# A nanobody against a cupin type-2 domain-containing protein

The starting design is a nanobody that rests all three of its complementarity-determining regions (CDRs), and part of its framework, on the strands and loops of a cupin type-2 domain-containing protein. All structures and binding effects described here are computed, not measured, and may be mistaken.

Target sequence: MAETRDQGPKPFVVDIEKETLDNETFRTALWTGEQFQVTVMSIPVGGDVGHEVHTKEDQFLRLESGRGRVEMGPSKDEVTFTEEVSADWAVIVPKGTWHNIINIGDEPMKLYSIYAPPHHAHGTVHQTQADDVD

Starting design: QLQLQESGPGLVKPSETLSLTCTVSGGSISSPRGYWSWIRQPPGKGLEWIGHIFGDGSTIYNPSLKNRVTISVDTSKNQFSLKLSSVTAADTAVYYCARLLSMGDLGASRGQGTLVTVSS

Predicted complex (target, then binder):
């Protein structure tokens, strides 16, 4: 059964909460278009999204379940912003901002993310964080 | 240059508490950036994370070990430590301390490792 989860760039309607909560992959692209990309993520206990910076994209993330610690700063080694987040909280990362979200809860942290413009290839699936080589 | 060095007894008797200290130099353990971790590798097996501690003293532990593990920080000595209680032969491993920015980069800043053997 070879099918792509990524429905972009076609019109698309989805229960984003259900897709996010049901996702078991580190990252799966759900919809990639010209202007933005929607992904869902699952972060294991003690894991994180990854300490990184996006030089071309703003990023929106929203938790559907779990607890996270958000760290942001202007450079790789400097944190000037921290916040604890949980279900229904949004994390907005301007381009050029170093960031991470660390799972500080005792269950998988489930979230979806929007990159503007698209960051990952159409149809990307990262089963684990190690698969993220971007 | 950030450097981490493990220290502690290399031999621990069954049922006792394994106790290790990580001394950090070339950087401050109070830094808000990243997290400080204990990781181990049993003979012939892969790496297993034990837990993390942040500069503010908050901790996250591997669920399979959480009932036996305590990680603490001493900012005045720039050290963090591991206590693992009620050890058995299964806890024999090379133990590493590390400063991690991400779980995807377990080798970024890791100590040399110290072998701890659990034996009578």
């Amino acid at each position: 059964m070879a099918e792509t989860r990524d429905q972009g760039p076609k019109p698309f309607v989805v229960d984003i909460e259900k897709e996010t909560l049901d996702n078991e992959t580190f990252r799966t692209a759900l919809w990639t278009g010209e202007q933005f990309q929607v992904t869902v993520m699952s972060i294991p206990v003690g894991g994180d999204v990854g300490h990184e910076v996006h030089t071309k994209e703003d990023q929106f993330l929203r938790l559907e379940s779990g607890r996270g610690r958000v760290e942001m700063g202007p450079s790789k080694d400097e944190v000037t912003f921290t916040e604890e987040v949980s279900a229904d909280w949004a994390v907005i990362v301007p381009k050029g901002t170093w960031h991470n979200i660390i799972n500080i809860g005792d269950e998988p942290m489930k979230l979806y993310s929007i990159y503007a413009p698209p960051h990952h290839a159409h149809g990307t699936v990262h089963q684990t964080q190690a698969d993220d080589v971007d | 240059q950030l450097q981490l060095q493990e220290s502690g007894p290399g031999l621990v008797k069954p049922s006792e508490t394994l106790s290790l200290t990580c001394t950090v130099s070339g950087g401050s353990i109070s830094s808000p950036r990243g997290y400080w971790s204990w990781i181990r590798q049993p003979p012939g097996k892969g790496l297993e994370w034990i837990g993390h501690i942040f500069g503010d003293g908050s901790t996250i532990y591997n669920p399979s070990l959480k009932n036996r593990v305590t990680i603490s920080v001493d900012t005045s000595k720039n050290q963090f430590s591991l206590k693992l209680s009620s050890v058995t032969a299964a806890d024999t491993a090379v133990y590493y301390c590390a400063r991690l920015l991400s779980m995807g980069d377990l080798g970024a800043s890791r100590g040399q490792g110290t072998l701890v053997t659990v034996s009578s």

Residues are numbered sequentially along each chain, not by an antibody scheme. In CDR1, Arg33 forms a salt bridge with target Glu71, and Tyr35 hydrogen-bonds to target Asp48. In CDR2, Phe54 lies against target Arg69 and Ile102, while Asp56 pairs with that same arginine. Framework residues Trp49 and Pro63 meet the target loop at Val45 and Gly46, and the CDR3 backbone hydrogen-bonds to target Asn100 and Asp48.

## 1. Ile60 to Val

With Ile60 changed to Val in CDR2, the candidate is predicted to bind far more tightly than the starting design. Isoleucine rests on target Ile104; valine keeps that contact and also meets target Val45, while binder Met103 leaves target Gly47. The smaller side chain may seat better between these hydrophobic residues, though the contacts hardly explain so large a gain. This becomes the working design.

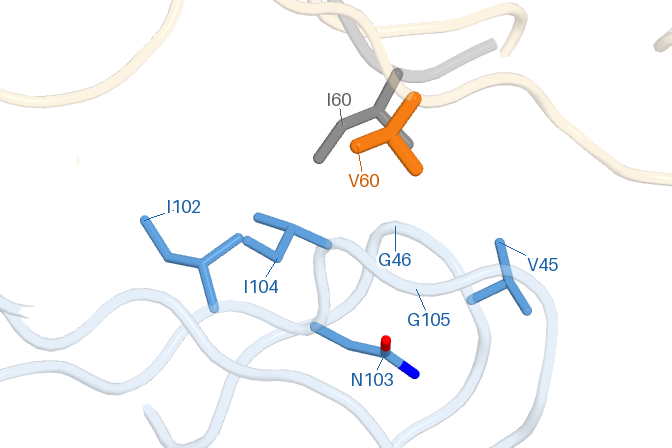
Ile60 to Val near target Val45 and Ile104, with the old side chain gray, the new one orange and target residues blue. Each close-up shows one of several predicted models, with close polar atoms joined by dashes; the description keeps to bonds found in a majority of the models.

## 2. Gly104 to Arg

Changing Gly104 to Arg in CDR3 gives a candidate predicted to bind better. Glycine only grazes target Gln129, in a helix. Arginine lies against it, forms salt bridges with target Glu52 and Asp132, and hydrogen-bonds to the Asp132 backbone. Reaching this acidic patch apparently outweighs the loss of hydrogen bonds from binder Tyr35 to target Asp48 and binder Ser102 to Gln129. The edit is kept.

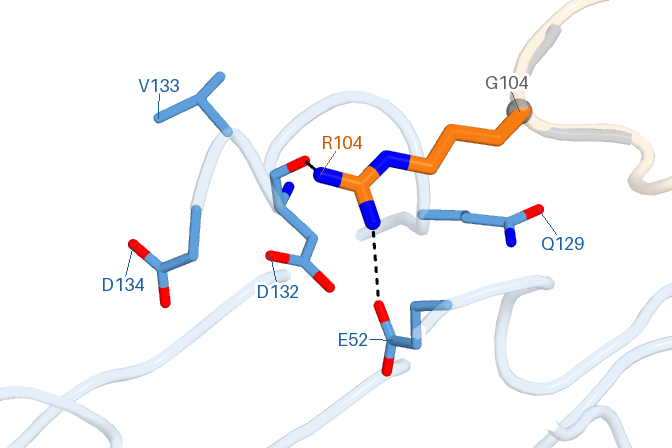
Gly104 to Arg, with target Glu52, Gln129 and Asp132.

## 3. Ser58 to Leu

The candidate with Ser58 changed to Leu in CDR2 is predicted to bind more tightly. Serine has no lasting contact with the target, whereas leucine reaches target Ile104. It probably helps by burying more of that nonpolar side chain, and it joins the working design.

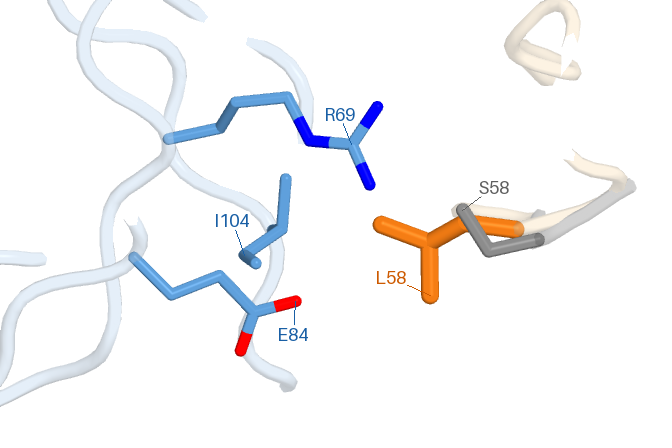
Ser58 to Leu, with target Arg69, Glu84 and Ile104.

## 4. Arg33 to Leu

In CDR1, the edit of Arg33 to Leu yields a nanobody predicted to bind better. Arginine touches target His51, Asp77 and Val79, hydrogen-bonding to His51 and the target Glu78 backbone. Leucine retains only the packing against Asp77 and Val79. Those hydrogen bonds may not have repaid the cost of confining and desolvating a long, charged side chain. Leu33 is carried forward.

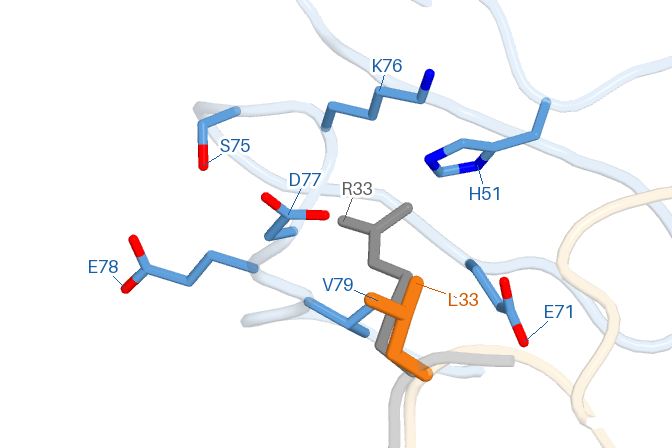
Arg33 to Leu, with target His51, Asp77, Glu78 and Val79.

## 5. Phe54 to Met

With Phe54 changed to Met in CDR2, the candidate is predicted to bind far more weakly. The ring spans target Arg69, Ile102 and Ile104, but methionine reaches only Ile102. Other contacts shift too, and binder His52 loses its hydrogen bond to the target Gly46 backbone. A flexible chain seems a poor substitute for a broad, rigid face here, and Phe54 stays.

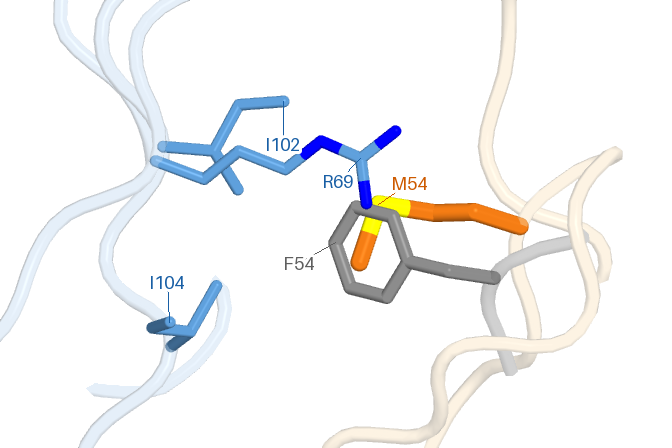
Phe54 to Met, with target Arg69, Ile102 and Ile104.

## 6. Ser102 to Lys

Editing Ser102 to Lys in CDR3 produces a candidate predicted to bind worse. In the working design, serine hydrogen-bonds to target Asp48 and Gln129. Lysine instead lies along target Gly50 and His51, and binder Arg104 loses its salt bridge to target Glu52. Despite the acidic surroundings, lysine is probably too long to replace the hydroxyl's close-range bonds. Serine is retained.

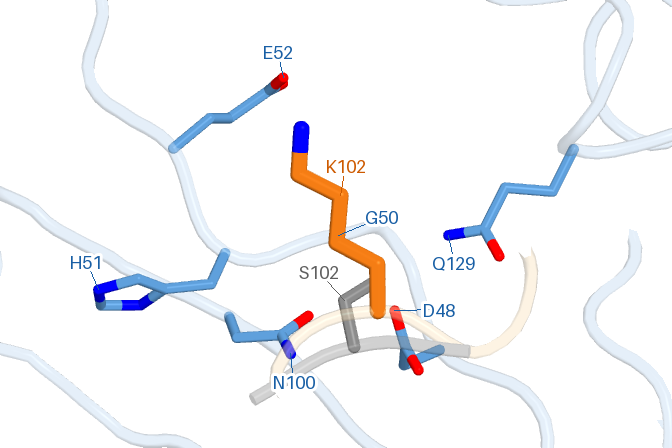
Ser102 to Lys, with target Asp48, Gly50, His51 and Gln129.

## 7. Leu33 to Gln

When Leu33 is changed to Gln in CDR1, the nanobody is predicted to bind about as well as before. Glutamine preserves the contacts with target Asp77 and Val79 and adds a hydrogen bond to the target Lys76 backbone. That bond may merely replace one made with water. The working design keeps leucine.

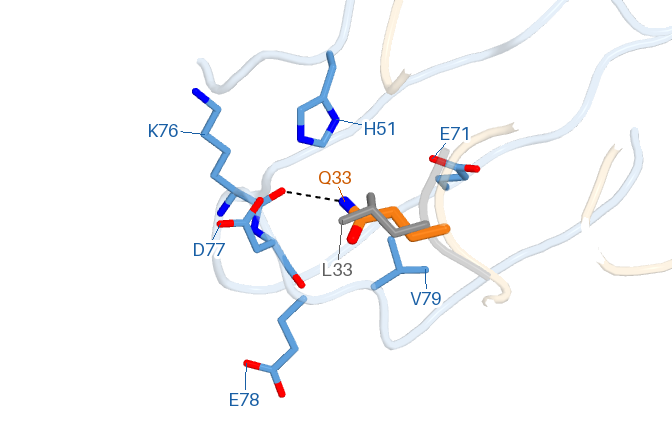
Leu33 to Gln, with target Lys76, Asp77 and Val79.

## 8. Gly34 to Thr

The CDR1 edit of Gly34 to Thr gives a candidate predicted to bind much worse. Glycine's backbone hydrogen-bonds to target Glu71, on a strand, while threonine holds no stable contact. Binder Phe54 also parts from target Arg69 and Ile104, and binder Leu101 from target His51. A branched side chain may distort the loop and unsettle its neighbours. The edit is dropped.

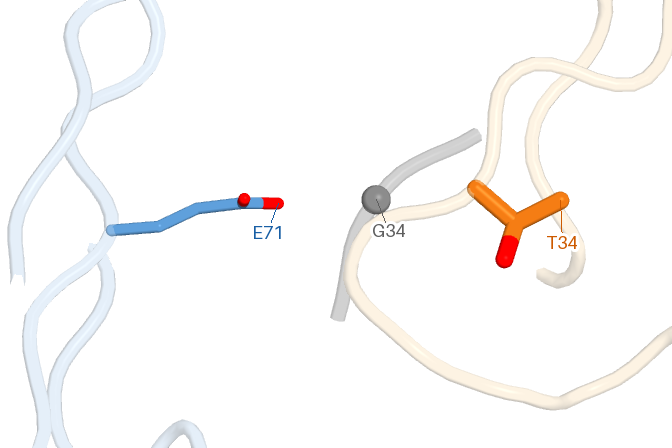
Gly34 to Thr, with target Glu71.

## 9. Pro32 to Ile

With Pro32 changed to Ile in CDR1, the candidate is predicted to bind more weakly. Proline only brushes target Glu71, Val79 and Thr82, and isoleucine finds no steady partner. Binder Arg99 gains a salt bridge to target Asp77, but binder Gly34 loses its bond to Glu71. Proline plausibly serves by restricting the loop's shape, and it remains.

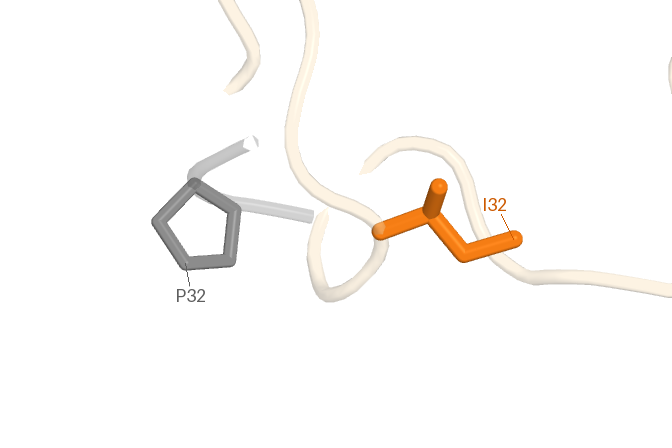
Pro32 to Ile, with the old binder laid onto the new pose and no target residue close enough to draw.

## 10. Leu101 to Arg

Changing Leu101 to Arg in CDR3 leaves predicted binding essentially unchanged. Both residues touch target His51 and bond through their backbone to target Asn100. Arginine adds a salt bridge to target Asp77 and hydrogen bonds to His51 and the target Lys76 backbone. However, binder Leu33 leaves target Val79, and binder Gly34 loses its bond to target Glu71. Gains and losses may cancel, and leucine stays.

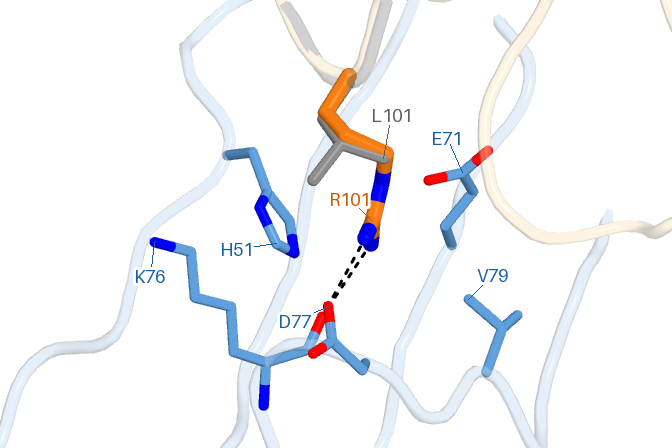
Leu101 to Arg, with target His51, Lys76 and Asp77.

## 11. Arg104 to Lys

The candidate with Arg104 changed to Lys in CDR3 is predicted to bind about equally well. Lysine lacks arginine's salt bridges to target Glu52 and Asp132, but rests on target Gln129 and hydrogen-bonds to the Asp132 backbone. Length and positive charge may therefore matter more than any particular ion pair. Arginine is retained.

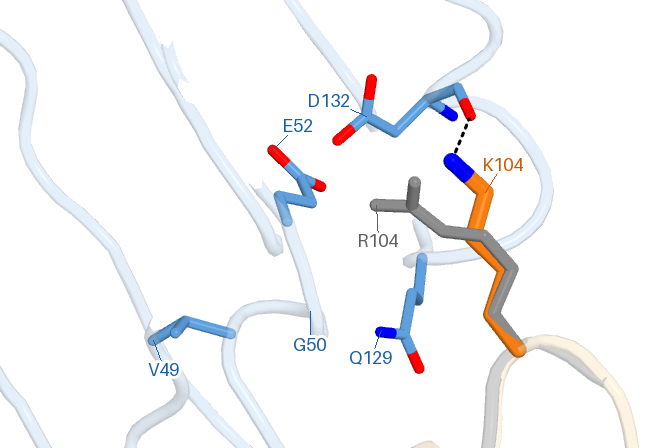
Arg104 to Lys, with target Glu52, Gln129 and Asp132.

## 12. Gly34 to Lys

After the edit of Gly34 to Lys in CDR1, the nanobody is predicted to bind far more weakly. The backbone bond to target Glu71 disappears, and lysine scarcely reaches target Asp77. Despite some new packing elsewhere, binder Phe54 leaves target Arg69 and binder Leu101 loses its bond to target Asn100. Together with the threonine result, this suggests little room for a side chain. Glycine stays.

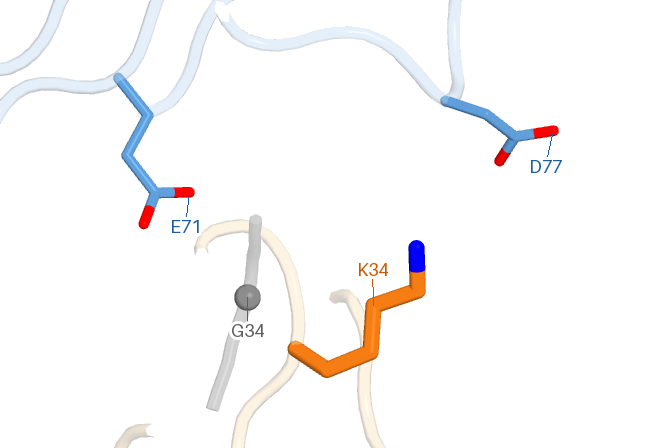
Gly34 to Lys, with target Glu71 and Asp77.

## 13. Ala108 to Glu

Editing Ala108 to Glu in CDR3 makes no appreciable difference to predicted binding. Neither residue has a persistent contact with the target, so the added charge probably sits in solvent. The working design keeps alanine.

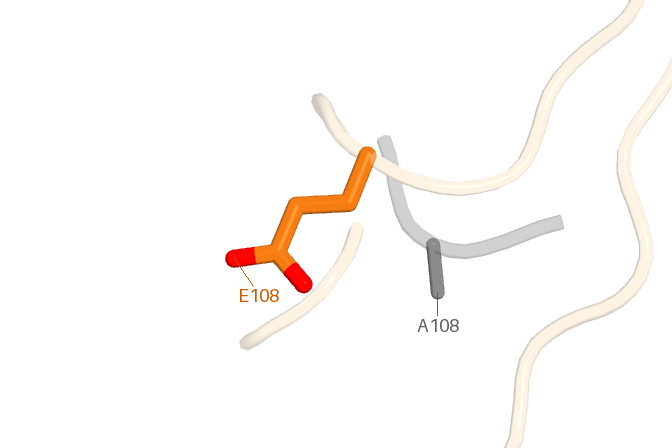
Ala108 to Glu, with no target residue close enough to draw.

## 14. Ser102 to Ile

With Ser102 changed to Ile in CDR3, the candidate is predicted to bind much worse. Isoleucine touches target Gly50 and Gln129 but cannot make serine's hydrogen bonds to target Asp48 and Gln129. As with lysine here, binder Arg104 loses its bridge to target Glu52. The site appears to need a small polar group, and the edit is set aside.

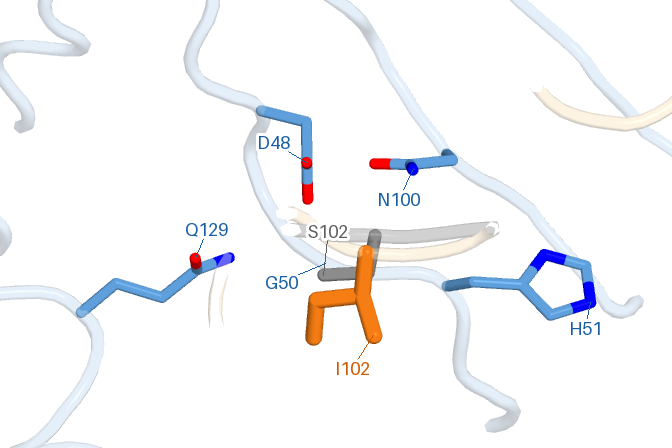
Ser102 to Ile, with target Asp48, Gly50 and Gln129.

## 15. Phe54 to Trp

The CDR2 edit of Phe54 to Trp gives a candidate predicted to bind about as tightly as the working design. Tryptophan still covers target Arg69, Ile102 and Ile104, which supports the idea that an aromatic face is what matters. It also hydrogen-bonds to target Glu71, but binder Gly34 loses its own bond there, perhaps an even exchange. Phenylalanine remains.

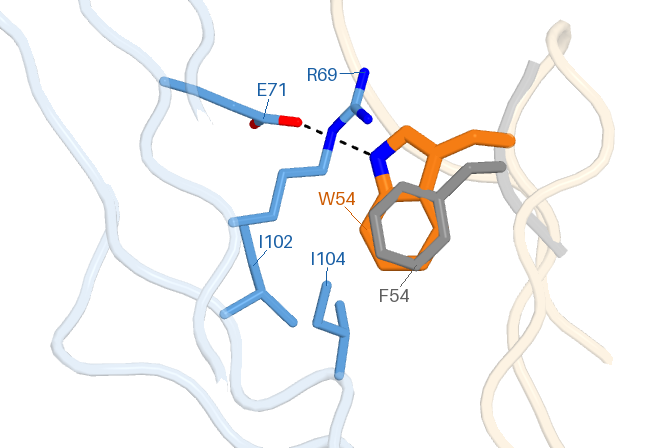
Phe54 to Trp, with target Arg69, Glu71, Ile102 and Ile104.

## 16. Met103 to Arg

When Met103 is changed to Arg in CDR3, the nanobody is predicted to bind far more weakly. Arginine keeps the backbone bond to target Asp48, adds packing against target Gly46 and Gly47, and hydrogen-bonds to the target Val45 backbone. These contacts do not explain the loss, although burying a charge without an acidic partner could. Methionine stays.

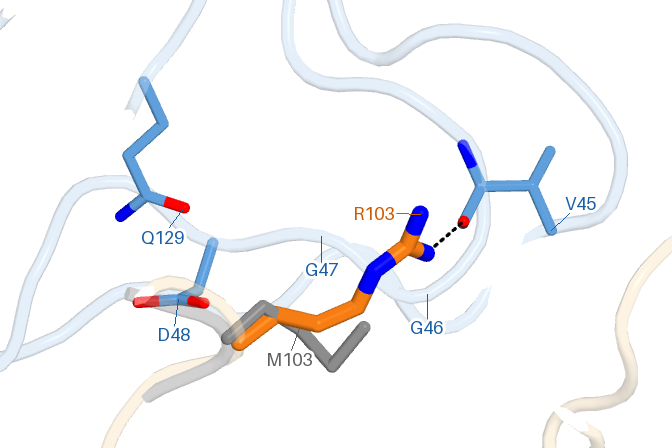
Met103 to Arg, with target Val45, Gly46, Gly47 and Asp48.

## The final design and what the target favors

The best design overall is candidate 4, which combines Ile60 to Val, Gly104 to Arg, Ser58 to Leu and Arg33 to Leu. It is predicted to bind far more tightly than the start, and its interface is modelled with confidence.

Final design: QLQLQESGPGLVKPSETLSLTCTVSGGSISSPLGYWSWIRQPPGKGLEWIGHIFGDGLTVYNPSLKNRVTISVDTSKNQFSLKLSSVTAADTAVYYCARLLSMRDLGASRGQGTLVTVSS

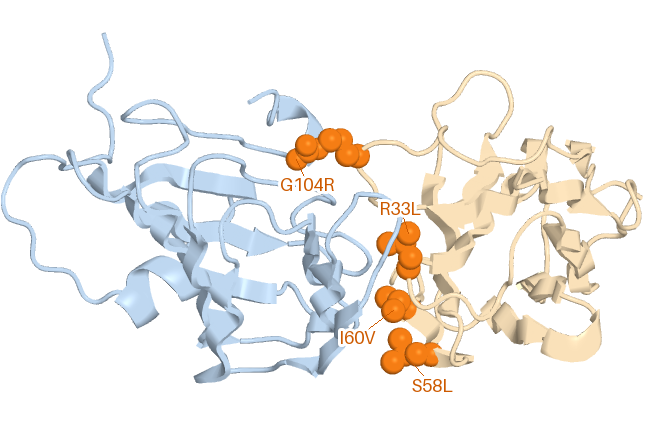
The final complex, with the target pale blue, the binder pale orange and side chains that differ from the start as orange spheres.

In CDR2, the predictions favor a nonpolar cover for target Ile102 and Ile104: an aromatic ring at binder position 54, leucine at 58 and the compact valine at 60. Binder Asp56 pairs with target Arg69, while binder Tyr35, Trp49, His52 and Pro63 line the target loop from Val45 to Asp48, though no edit tests their importance.

In CDR1, they favor Pro32 and Gly34, probably for loop shape, and a medium-sized, uncharged residue at 33, leucine or glutamine, against target Asp77 and Val79.

In CDR3, the backbone at 101 and 103 bonds to target Asn100 and Asp48. The predictions favor serine at 102, for its bonds to target Asp48 and Gln129, and a long, positive side chain at 104, near target Glu52 and Asp132. Binder position 101 accepts leucine or arginine, and 108 tolerates glutamate.

The binder edits to avoid are a side chain at 34, bulk at 102, loss of the ring at 54, arginine at 103 and, less severely, isoleucine at 32. Extra polar contacts alone are a poor guide, since several candidates gain them without being predicted to bind any better.